# Reading an antibody interface with TnpV, side chain by side chain

The target was the bacterial protein TnpV: MKEKIIENGIEYVKRGDYYYPNVEVPKKRYPIGVYGRLHKEFIKEYRKGFYTSLILQGKLDEYIYEIDREAYNMLNDLISKYAEQEGVTEKLKAENQMLWVQRMNNIRSRVTDIVNSDFIFV

The starting binder was an antibody Fv: VH: EVQLVESGGDLVKPGGSLKLSCAASGFTISDAQMSWVRQTPDKRLEWVATITRDDSKKYYPDTVKGRFTISRDNAKNTLYLQMSSLKSEDTAMYYCTRGDLESPPLARLMNYWGQGTSVTVSS VL: NIMMTQSPSSLAVSAGEKVTMNCKSSQSFLENPNLASFLAWYQQKPGQSPKLLIYWDDRRASGVPDRFTGSGSGTDFTLTISSVQTEDLAVYYCHQQTRNYTNTFGGGTKLEIK

Co-folded model of the target and the binder:
């Protein structure tokens, strides 16, 4: 029984009773988080022409990876800006950790809404 | 390549009407958020109208609400601005603008601009 | 209503000098949750249409030289040109919008090259 087969130019490897494509996944396509998956589903549902264009060009995975990474960068940048602007600092954390947590959670919630509305669901 | 070409600017008397057109090429107009922005003689920029790409919702500032209507004709790939009850304050260069199609941060901005069409409202 | 105030209204500098211009918003995201917190800057050279320069407060649009830097947050924003070139002669506009698509531009800063 062969451990590997080639069919239509694609190598398959045996895992248990089934053969799976033995494809190398480019480093940039892993990992993706929830933002990448949400944006992919959004464009698939509400931007079908754009989604299909990315598939036909073979660029969907790269596009979604870049959107996922940029969304997390945006989230972290905005959290840092609002924390600085609102006085949610390491000093506050040392003086009153519970208040720091409450304020940070509030910031994170507001920033998440921004990232969803202005980046992911666009 | 993306092009936006405005037309229909003219000299009009107060109270008159005018319809501006923006011919789009290089993209499908219904795929983009489109806006009209005007530049008054003192060089200030003023947003005038926006039409969204999804459900074609239309937005206007209070200064033109009820007098101006943005619309598009997908078959002609053309954006319109219907202006009525024109005032001298409406004198400006009118630009057609488009948001980006591929970059979400740029989708609601004015990433592409036409050359403008001139509207003068004077007695 | 969001009001955008730019300063100075005009300035003149020699090529190679550093230039800083300011934009103040009447409200921040903390005070108006409908405000998209992202500031943009547009450049309009003589006889041309405006061109997007900076978005999201500090991100350069495609093809914008490294000498252009956006900074600031909240209500106070700055555009800096680290070494002015002769082709930078233009009027610069800041811009914000709300989540319900209300757009507001600053009055502009005219940059002249001596």
């Amino acid at each position: 029984m062969k451990e590997k087969i080639i069919e239509n130019g694609i190598e398959y490897v045996k895992r248990g009773d089934y053969y799976y494509p033995n494809v190398e996944v480019p480093k940039k396509r892993y990992p993706i988080g929830v933002y990448g998956r949400l944006h992919k589903e959004f464009i698939k549902e509400y931007r079908k022409g754009f989604y299909t264009s990315l598939i036909l060009q073979g660029k969907l995975d790269e596009y979604i990876y870049e959107i996922d990474r940029e969304a997390y960068n945006m989230l972290n940048d905005l959290i840092s800006k609002y924390a600085e602007q609102e006085g949610v600092t390491e000093k506050l954390k040392a003086e009153n950790q519970m208040l720091w947590v409450q304020r940070m959670n509030n910031i994170r919630s507001r920033v998440t809404d921004i990232v969803n509305s202005d980046f992911i669901f666009v | 390549e993306v092009q936006l070409v405005e037309s229909g600017g003219d000299l009009v008397k107060p109270g008159g009407s005018l319809k501006l057109s923006c011919a789009a090429s290089g993209f499908t107009i219904s795929d983009a958020q489109m806006s009209w922005v005007r530049q008054t003689p003192d060089k200030r920029l003023e947003w005038v109208a926006t039409i969204t790409r999804d459900d074609s919702k239309k937005y206007y500032p209070d200064t033109v609400k009820g007098r101006f209507t943005i619309s598009r004709d997908n078959a002609k790939n053309t954006l319109y601005l219907q202006m009525s009850s024109l005032k001298s304050e409406d004198t400006a260069m009118y630009y057609c603008t488009r948001g980006d199609l591929e970059s979400p941060p740029l989708a609601r901005l004015m990433n592409y601009w036409g050359q403008g069409t001139s509207v003068t409202v004077s007695s | 209503n969001i009001m955008m105030t730019q300063s100075p209204s005009s300035l003149a500098v020699s090529a190679g000098e550093k230039v800083t211009m300011n934009c103040k918003s009447s409200q921040s995201f903390l005070e108006n949750p409908n405000l998209a917190s992202f500031l943009a800057w547009y450049q309009q050279k003589p006889g041309q249409s405006p061109k997007l320069l900076i978005y999201w407060d500090d991100r350069r649009a495609s093809g914008v030289p490294d000498r252009f830097t956006g900074s600031g947050s909240g209500t106070d924003f700055t555009l800096t040109i680290s070494s002015v070139q002769t082709e930078d002669l233009a009027v610069y506009y800041c811009h914000q919008q709300t989540r319900n698509y209300t757009n507001t531009f600053g009055g502009g800063t005219k940059l002249e090259i001596k």

The site on TnpV was mostly helical. It comprised a stretch from His39 to Phe50 that included Arg47, a surface running from Tyr63 to Tyr82, and the C-terminal segment from Ile114 to Val122.

Binder residues are marked HC for heavy chain or LC for light chain, and unmarked residues belong to the target. Numbering is sequential along each chain and follows no antibody scheme. All structures and effects on binding came from prediction, and none was measured in a laboratory. Each variant was built on the running best, initially the starting design, and compared with it.

## Salt bridges to the acidic side chains

With LC Arg59 mutated to Pro, binding was predicted to weaken greatly. This CDR-L2 arginine had formed salt bridges with Glu70 and Asp77, whereas the variant could not be placed reliably on the target. Proline removes the charge and restricts the backbone, and either change could have mattered.

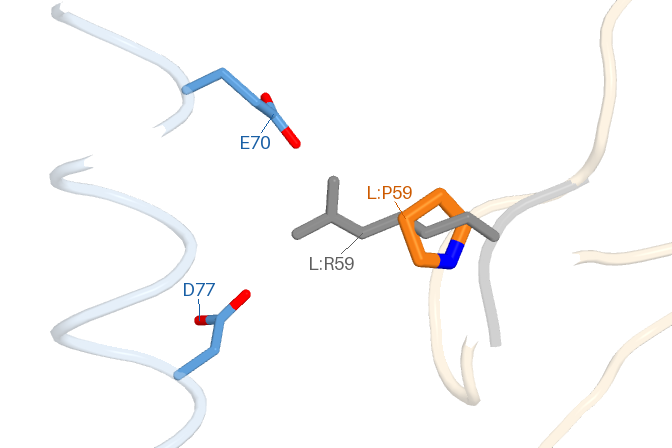
LC Arg59 to Pro, overlaid on the earlier pose near Glu70 and Asp77, with the old side chain gray, the new one orange and target residues blue. These views use one predicted model apiece and draw its polar contacts as dashes; only those that persist from model to model count as bonds in the text.

For HC Arg108 to His, predicted affinity fell far below that of the running best. The arginine, in CDR-H3, had paired with Asp118, and no dependable binding pose emerged without it. Histidine is shorter and mostly uncharged at neutral pH, so it probably could not sustain the salt bridge.

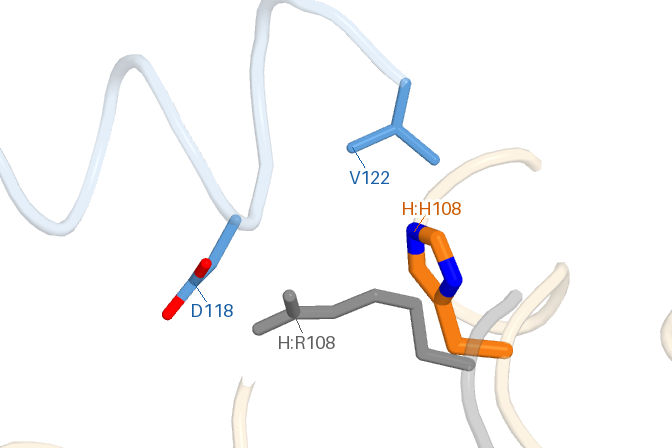
HC Arg108 to His, with target Asp118 and Val122.

Judged against the running best, the variant combining HC Glu102 to Arg, LC Leu30 to Ala and LC Arg59 to His had a much looser predicted hold. HC Glu102 had rested against Phe50 and made a backbone hydrogen bond to Tyr63, while LC Leu30 had touched Gln85. The new contacts were uncertain, and the charge reversal could not be separated from the trimmed leucine or the missing arginine.

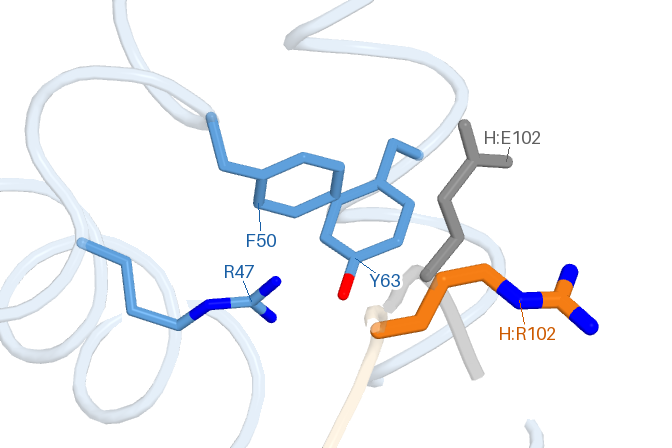
HC Glu102 to Arg, overlaid on the earlier pose beside target Arg47, Phe50 and Tyr63.

## The CDR-H3 tip and the light-chain loops

Computationally, the binder carrying HC Arg53 to Trp, HC Pro104 to Tyr and LC Leu30 to Glu bound far less favorably than the running best. HC Arg53 had lain against Arg47, and HC Pro104 had nestled among Ile67, Phe119 and Val122. A bulky tyrosine might have crowded that hydrophobic patch or reshaped the loop, but with three mutations and no trustworthy pose, none could be singled out.

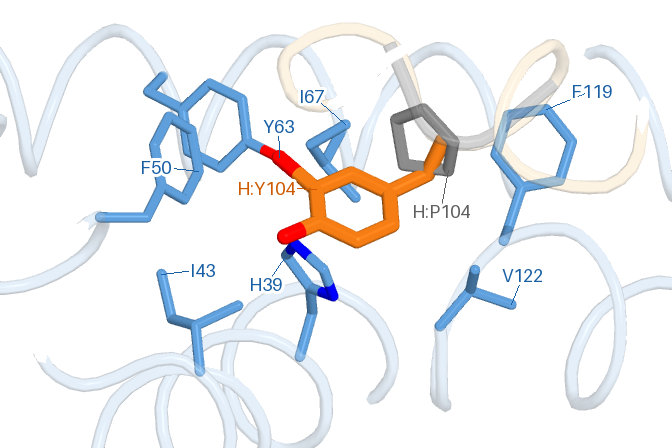
HC Pro104 to Tyr, among target residues including His39, Ile67, Phe119 and Val122.

When HC Pro104 to Val, LC Phe29 to Met and LC Leu30 to His were introduced, modelled binding weakened sharply. In CDR-L1, LC Phe29 had leaned on Tyr82 and Ile114. Valine and methionine kept their positions nonpolar, yet the complex became ill defined. The shapes of the proline and phenylalanine rings may have mattered, although the histidine could also have been responsible.

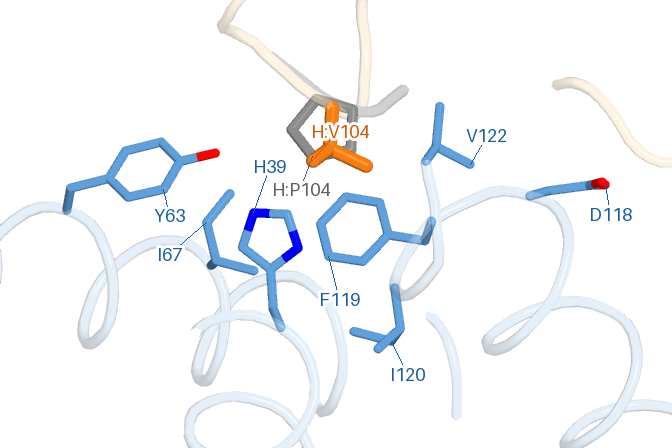
HC Pro104 to Val, among target residues including Tyr63, Ile67, Phe119 and Val122.

For HC Glu102 to Asp, LC Leu30 to Val and LC Arg59 to Leu together, predicted affinity was greatly diminished. The first two mutations shortened side chains while keeping their character, and the third removed the charge facing Glu70 and Asp77. No reliable pose was found. All three variants lacking LC Arg59 had fared badly, suggesting that its salt bridges supported the starting design, though only proline was tested alone.

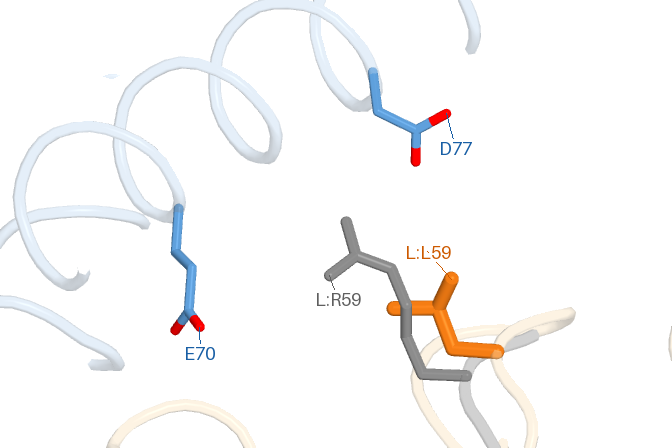
LC Arg59 to Leu, with target Glu70 and Asp77.

Against the running best, the LC Arg99 to Gly variant had a far looser computed hold. This CDR-L3 arginine had lain along Ile114 and hydrogen bonded to Ser117, and the variant's placement was unresolved. Glycine offers no side chain for either contact and makes a loop more flexible, both plausible costs.

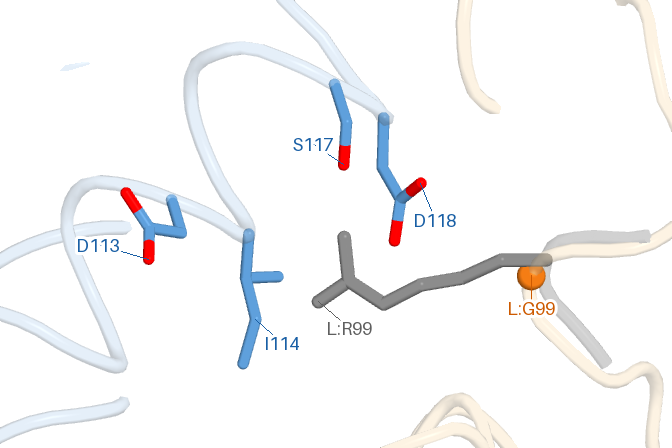
LC Arg99 to Gly, overlaid on the earlier pose near target Asp113, Ile114, Ser117 and Asp118.

In the computation, the binder with HC Arg108 to Met bound much less favorably than the running best. Methionine preserves much of arginine's length but cannot form a salt bridge with Asp118, and again no pose could be trusted. Taken with the histidine result, this suggested that the starting design relied on positive charge here.

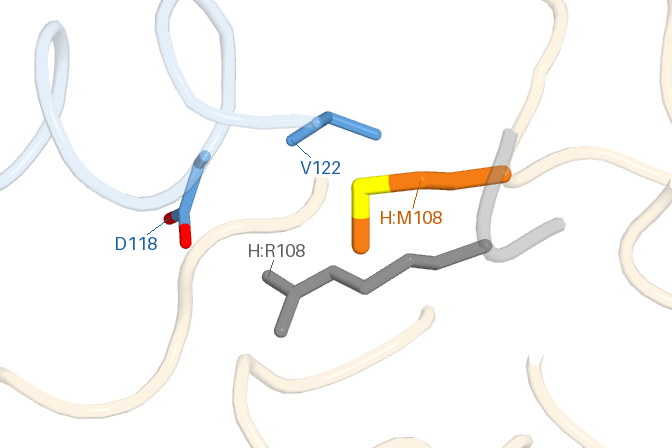
HC Arg108 to Met, with target Asp118 and Val122.

## The heavy chain around Arg47

With HC Arg53 mutated to Gln, binding was expected to weaken. This CDR-H2 arginine had pressed against Arg47, bringing two positive charges close together. Glutamine removed that repulsion, but the variant had no well-defined pose. Neutralizing the position was apparently insufficient, perhaps because the smaller side chain also gave up useful contact.

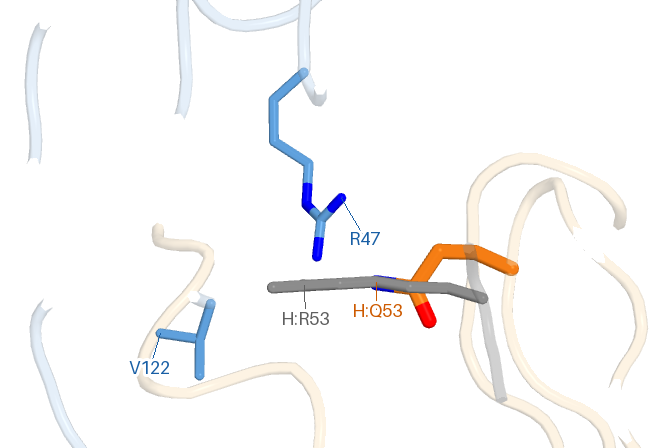
HC Arg53 to Gln, with target Arg47 and Val122.

For HC Leu101 to Glu, predicted affinity declined relative to the running best. The CDR-H3 leucine had hydrogen bonded to Arg47 through its backbone. An acid near an arginine can look attractive, but a backbone contact does not mean that the side chain points at the same partner. The new pose was uncertain, and the contacts did not explain the loss.

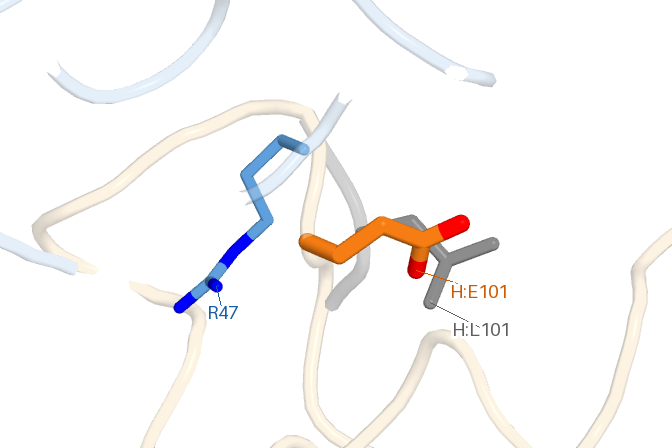
HC Leu101 to Glu, with target Arg47.

Judged against the running best, the variant with HC Arg53 to Trp alone had a far firmer predicted hold, and it became the new running best. Tryptophan kept the contact with Arg47, shed the like charge and reached Phe42 and Val122. Its broad aromatic ring suits both hydrophobic neighbors and an arginine's cationic group, which may explain why it helped where glutamine had not.

Elsewhere, HC Asp31 gained hydrogen bonds with Arg47 and Gly49, while LC Arg59 lost its bridge to Asp77 and LC Arg99 its hydrogen bond to Ser117. The same tryptophan had appeared alongside HC Pro104 to Tyr and LC Leu30 to Glu, so one or both of those had evidently masked its benefit.

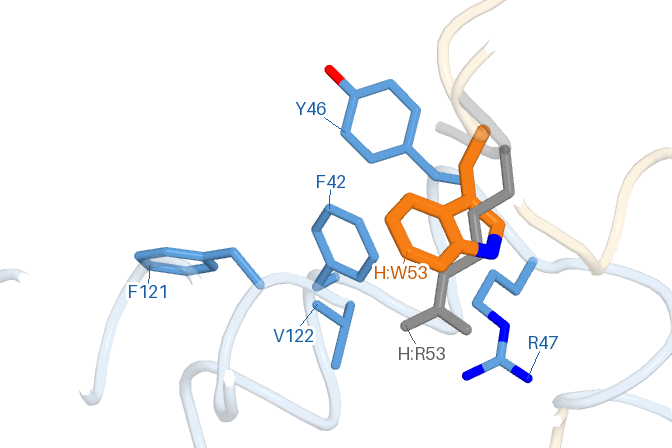
HC Arg53 to Trp, with the old binder overlaid on the new pose, near target Phe42, Tyr46, Arg47, Phe121 and Val122.

## CDR-L1, CDR-H1 and their neighbors

Computationally, adding HC Leu101 to Ile, LC Leu30 to Ile and LC Phe38 to Asp gave much poorer binding than the tryptophan-bearing running best. HC Ile101 touched Phe50 in place of the backbone bond to Arg47. LC Ile30 met Gln85, whereas the leucine had by then been contacting Glu86. LC Phe38 had covered Leu78 and Ile114, but the aspartate found no lasting partner.

Placing a charge by that nonpolar surface was a likely cost, though it was not tested alone. Salt bridges gained from LC Arg59 to Asp77 and from LC Arg99 to Asp118 did not compensate.

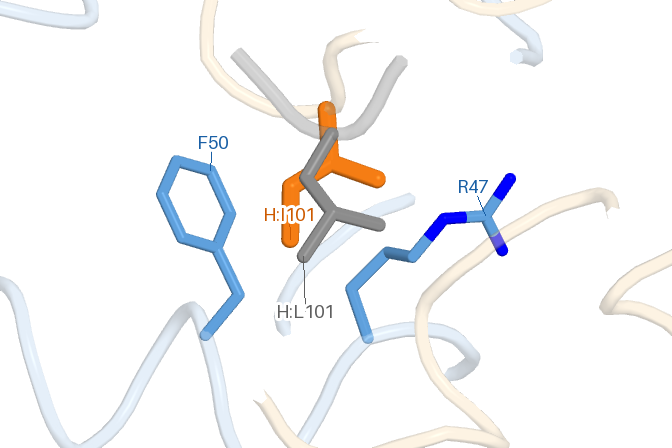
HC Leu101 to Ile, with target Arg47 and Phe50.

When LC Leu30 to Asp was introduced, predicted binding stayed about the same, and the mutation was not carried forward. A packing contact with Glu86 gave way to two neighboring negative charges. Tolerance of such an unpromising swap suggested that this position contributed little in the running best.

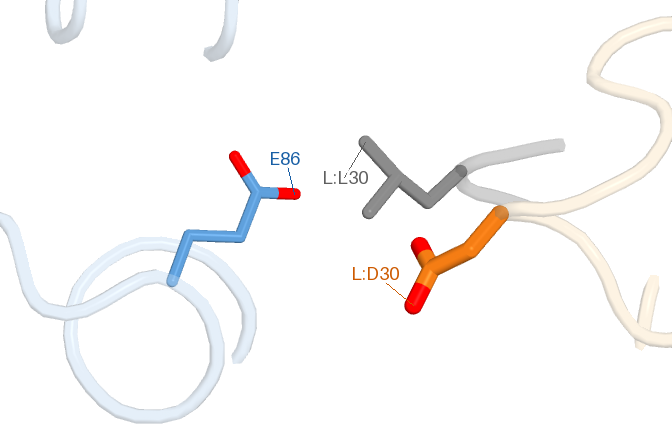
LC Leu30 to Asp, with target Glu86.

For HC Asp31 to Pro, computed affinity dropped steeply. The CDR-H1 aspartate had made a backbone hydrogen bond to Arg47, and it had sat against Gly49 and Phe50 while hydrogen bonding to their backbone. Proline only grazed Arg47. It has neither a carboxylate nor a backbone NH, so it probably could not support that network. The disruption spread, as HC Trp53 lost contact with Val122, HC Asp54 with Tyr46, and HC Leu101 lost its bond to Arg47.

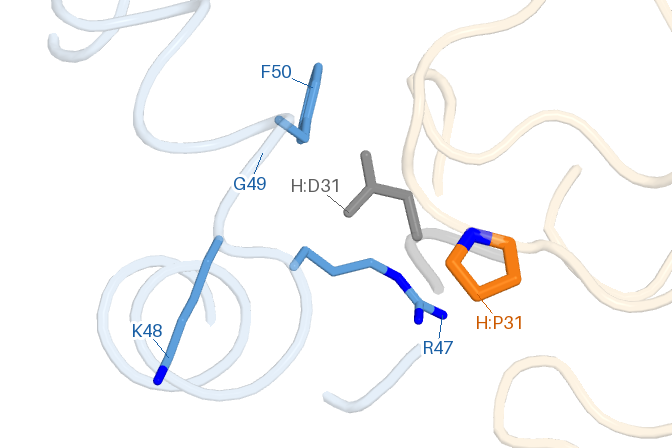
HC Asp31 to Pro, with target Arg47, Lys48, Gly49 and Phe50.

Compared with the running best, the variant combining HC Asp100 to Glu, LC Asn34 to Tyr and LC Ala36 to Gly had a firmer predicted hold, and all three mutations were carried forward. LC Asn34 had made no stable contact, but the tyrosine hydrogen bonded to Glu70 and lay across Asn73, Met74, Asp77 and Leu78. A ring with a polar hydroxyl suits such a mixed helical surface. HC Glu100 just brushed Arg47, where the aspartate had lacked any steady contact, and LC Gly36 gave up the alanine's faint contacts with Ile114 and Asp118.

The pose also shifted. HC Leu101 gained contact with Phe50, LC Pro33 reached Leu78, and LC Asn32 hydrogen bonded to Asp118, while HC Arg108 lost its links to Ser117 and Asp118. The tyrosine made the most conspicuous new contacts, but this variant could not apportion the credit.

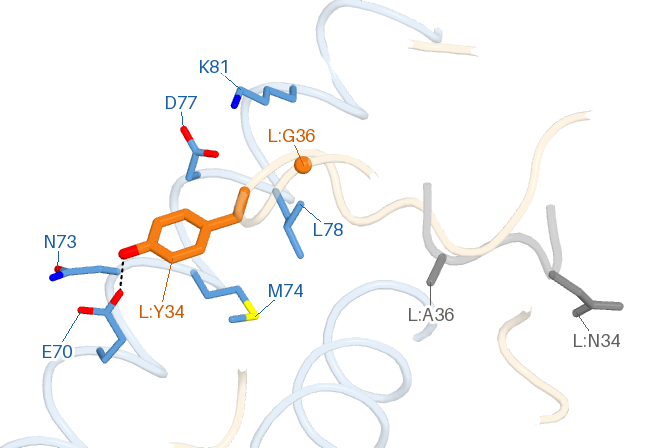
LC Asn34 to Tyr and LC Ala36 to Gly, with the old binder overlaid on the new pose, near target Glu70, Asn73, Met74, Asp77, Leu78 and Lys81.

As modelled, the binder carrying LC Tyr34 to Leu bound far less favorably than the running best, so the tyrosine stayed. Leucine kept none of its contacts along the helix, and the pose moved again. The recent gains at HC Leu101, LC Asn32 and LC Pro33 disappeared, while older contacts returned, including LC Trp56 with Met74 and LC Asp57 with Lys81. This single mutation implied that the shifted arrangement depended on the tyrosine, without distinguishing its ring from its hydroxyl.

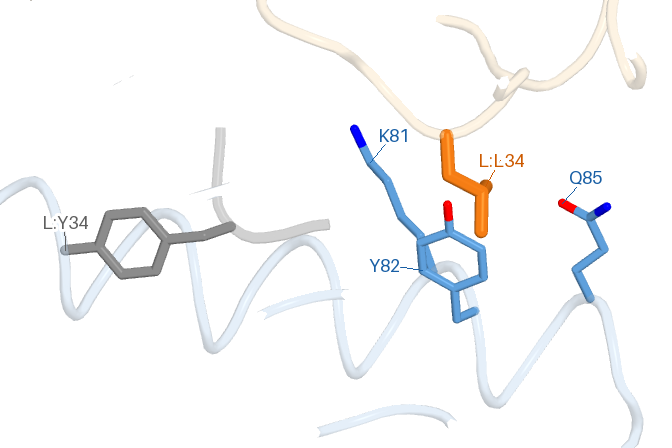
LC Tyr34 to Leu, with the old binder overlaid on the new pose, near target Lys81, Tyr82 and Gln85.

## The whole interface

The best design overall carried HC Arg53 to Trp, HC Asp100 to Glu, LC Asn34 to Tyr and LC Ala36 to Gly. It was predicted to bind far better than the start, with a confidently modelled interface.

Its sequence was: VH: EVQLVESGGDLVKPGGSLKLSCAASGFTISDAQMSWVRQTPDKRLEWVATITWDDSKKYYPDTVKGRFTISRDNAKNTLYLQMSSLKSEDTAMYYCTRGELESPPLARLMNYWGQGTSVTVSS VL: NIMMTQSPSSLAVSAGEKVTMNCKSSQSFLENPYLGSFLAWYQQKPGQSPKLLIYWDDRRASGVPDRFTGSGSGTDFTLTISSVQTEDLAVYYCHQQTRNYTNTFGGGTKLEIK

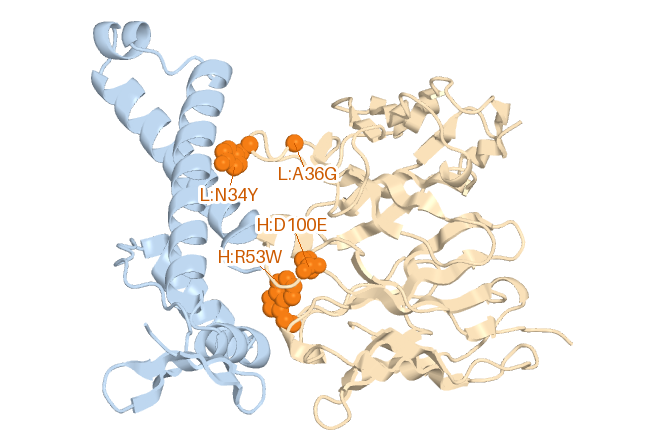
The final complex, with the target pale blue, the binder pale orange and side chains that differ from the start as orange spheres.

The predictions favored aromatic side chains on two separate parts of TnpV: HC Trp53 against Phe42, Arg47 and Val122, and LC Tyr34 along the helix from Glu70 to Leu78. They also favored a small hydrogen bond acceptor, HC Asp31, beside the backbone of Lys48 to Phe50. HC Leu101 and HC Glu102 covered Phe50, and compact, nonpolar HC Pro104 and HC Pro105 met the patch around Phe119, although neither proline was tested alone.

Asp118 had a positively charged partner at both ends of the run, HC Arg108 at the start and LC Arg99 in the final design. Replacing either arginine, or LC Arg59, was costly in the starting design. HC Arg108 and LC Arg59 were not among the final contacts, so their importance may depend on the pose.

The predictions argued against proline at HC position 31, glutamate at HC position 101, leucine at LC position 34 and, less certainly, an acid facing Leu78 and Ile114. Beside Arg47, they favored replacing the like charge only when the new side chain also supplied a broad surface for contact.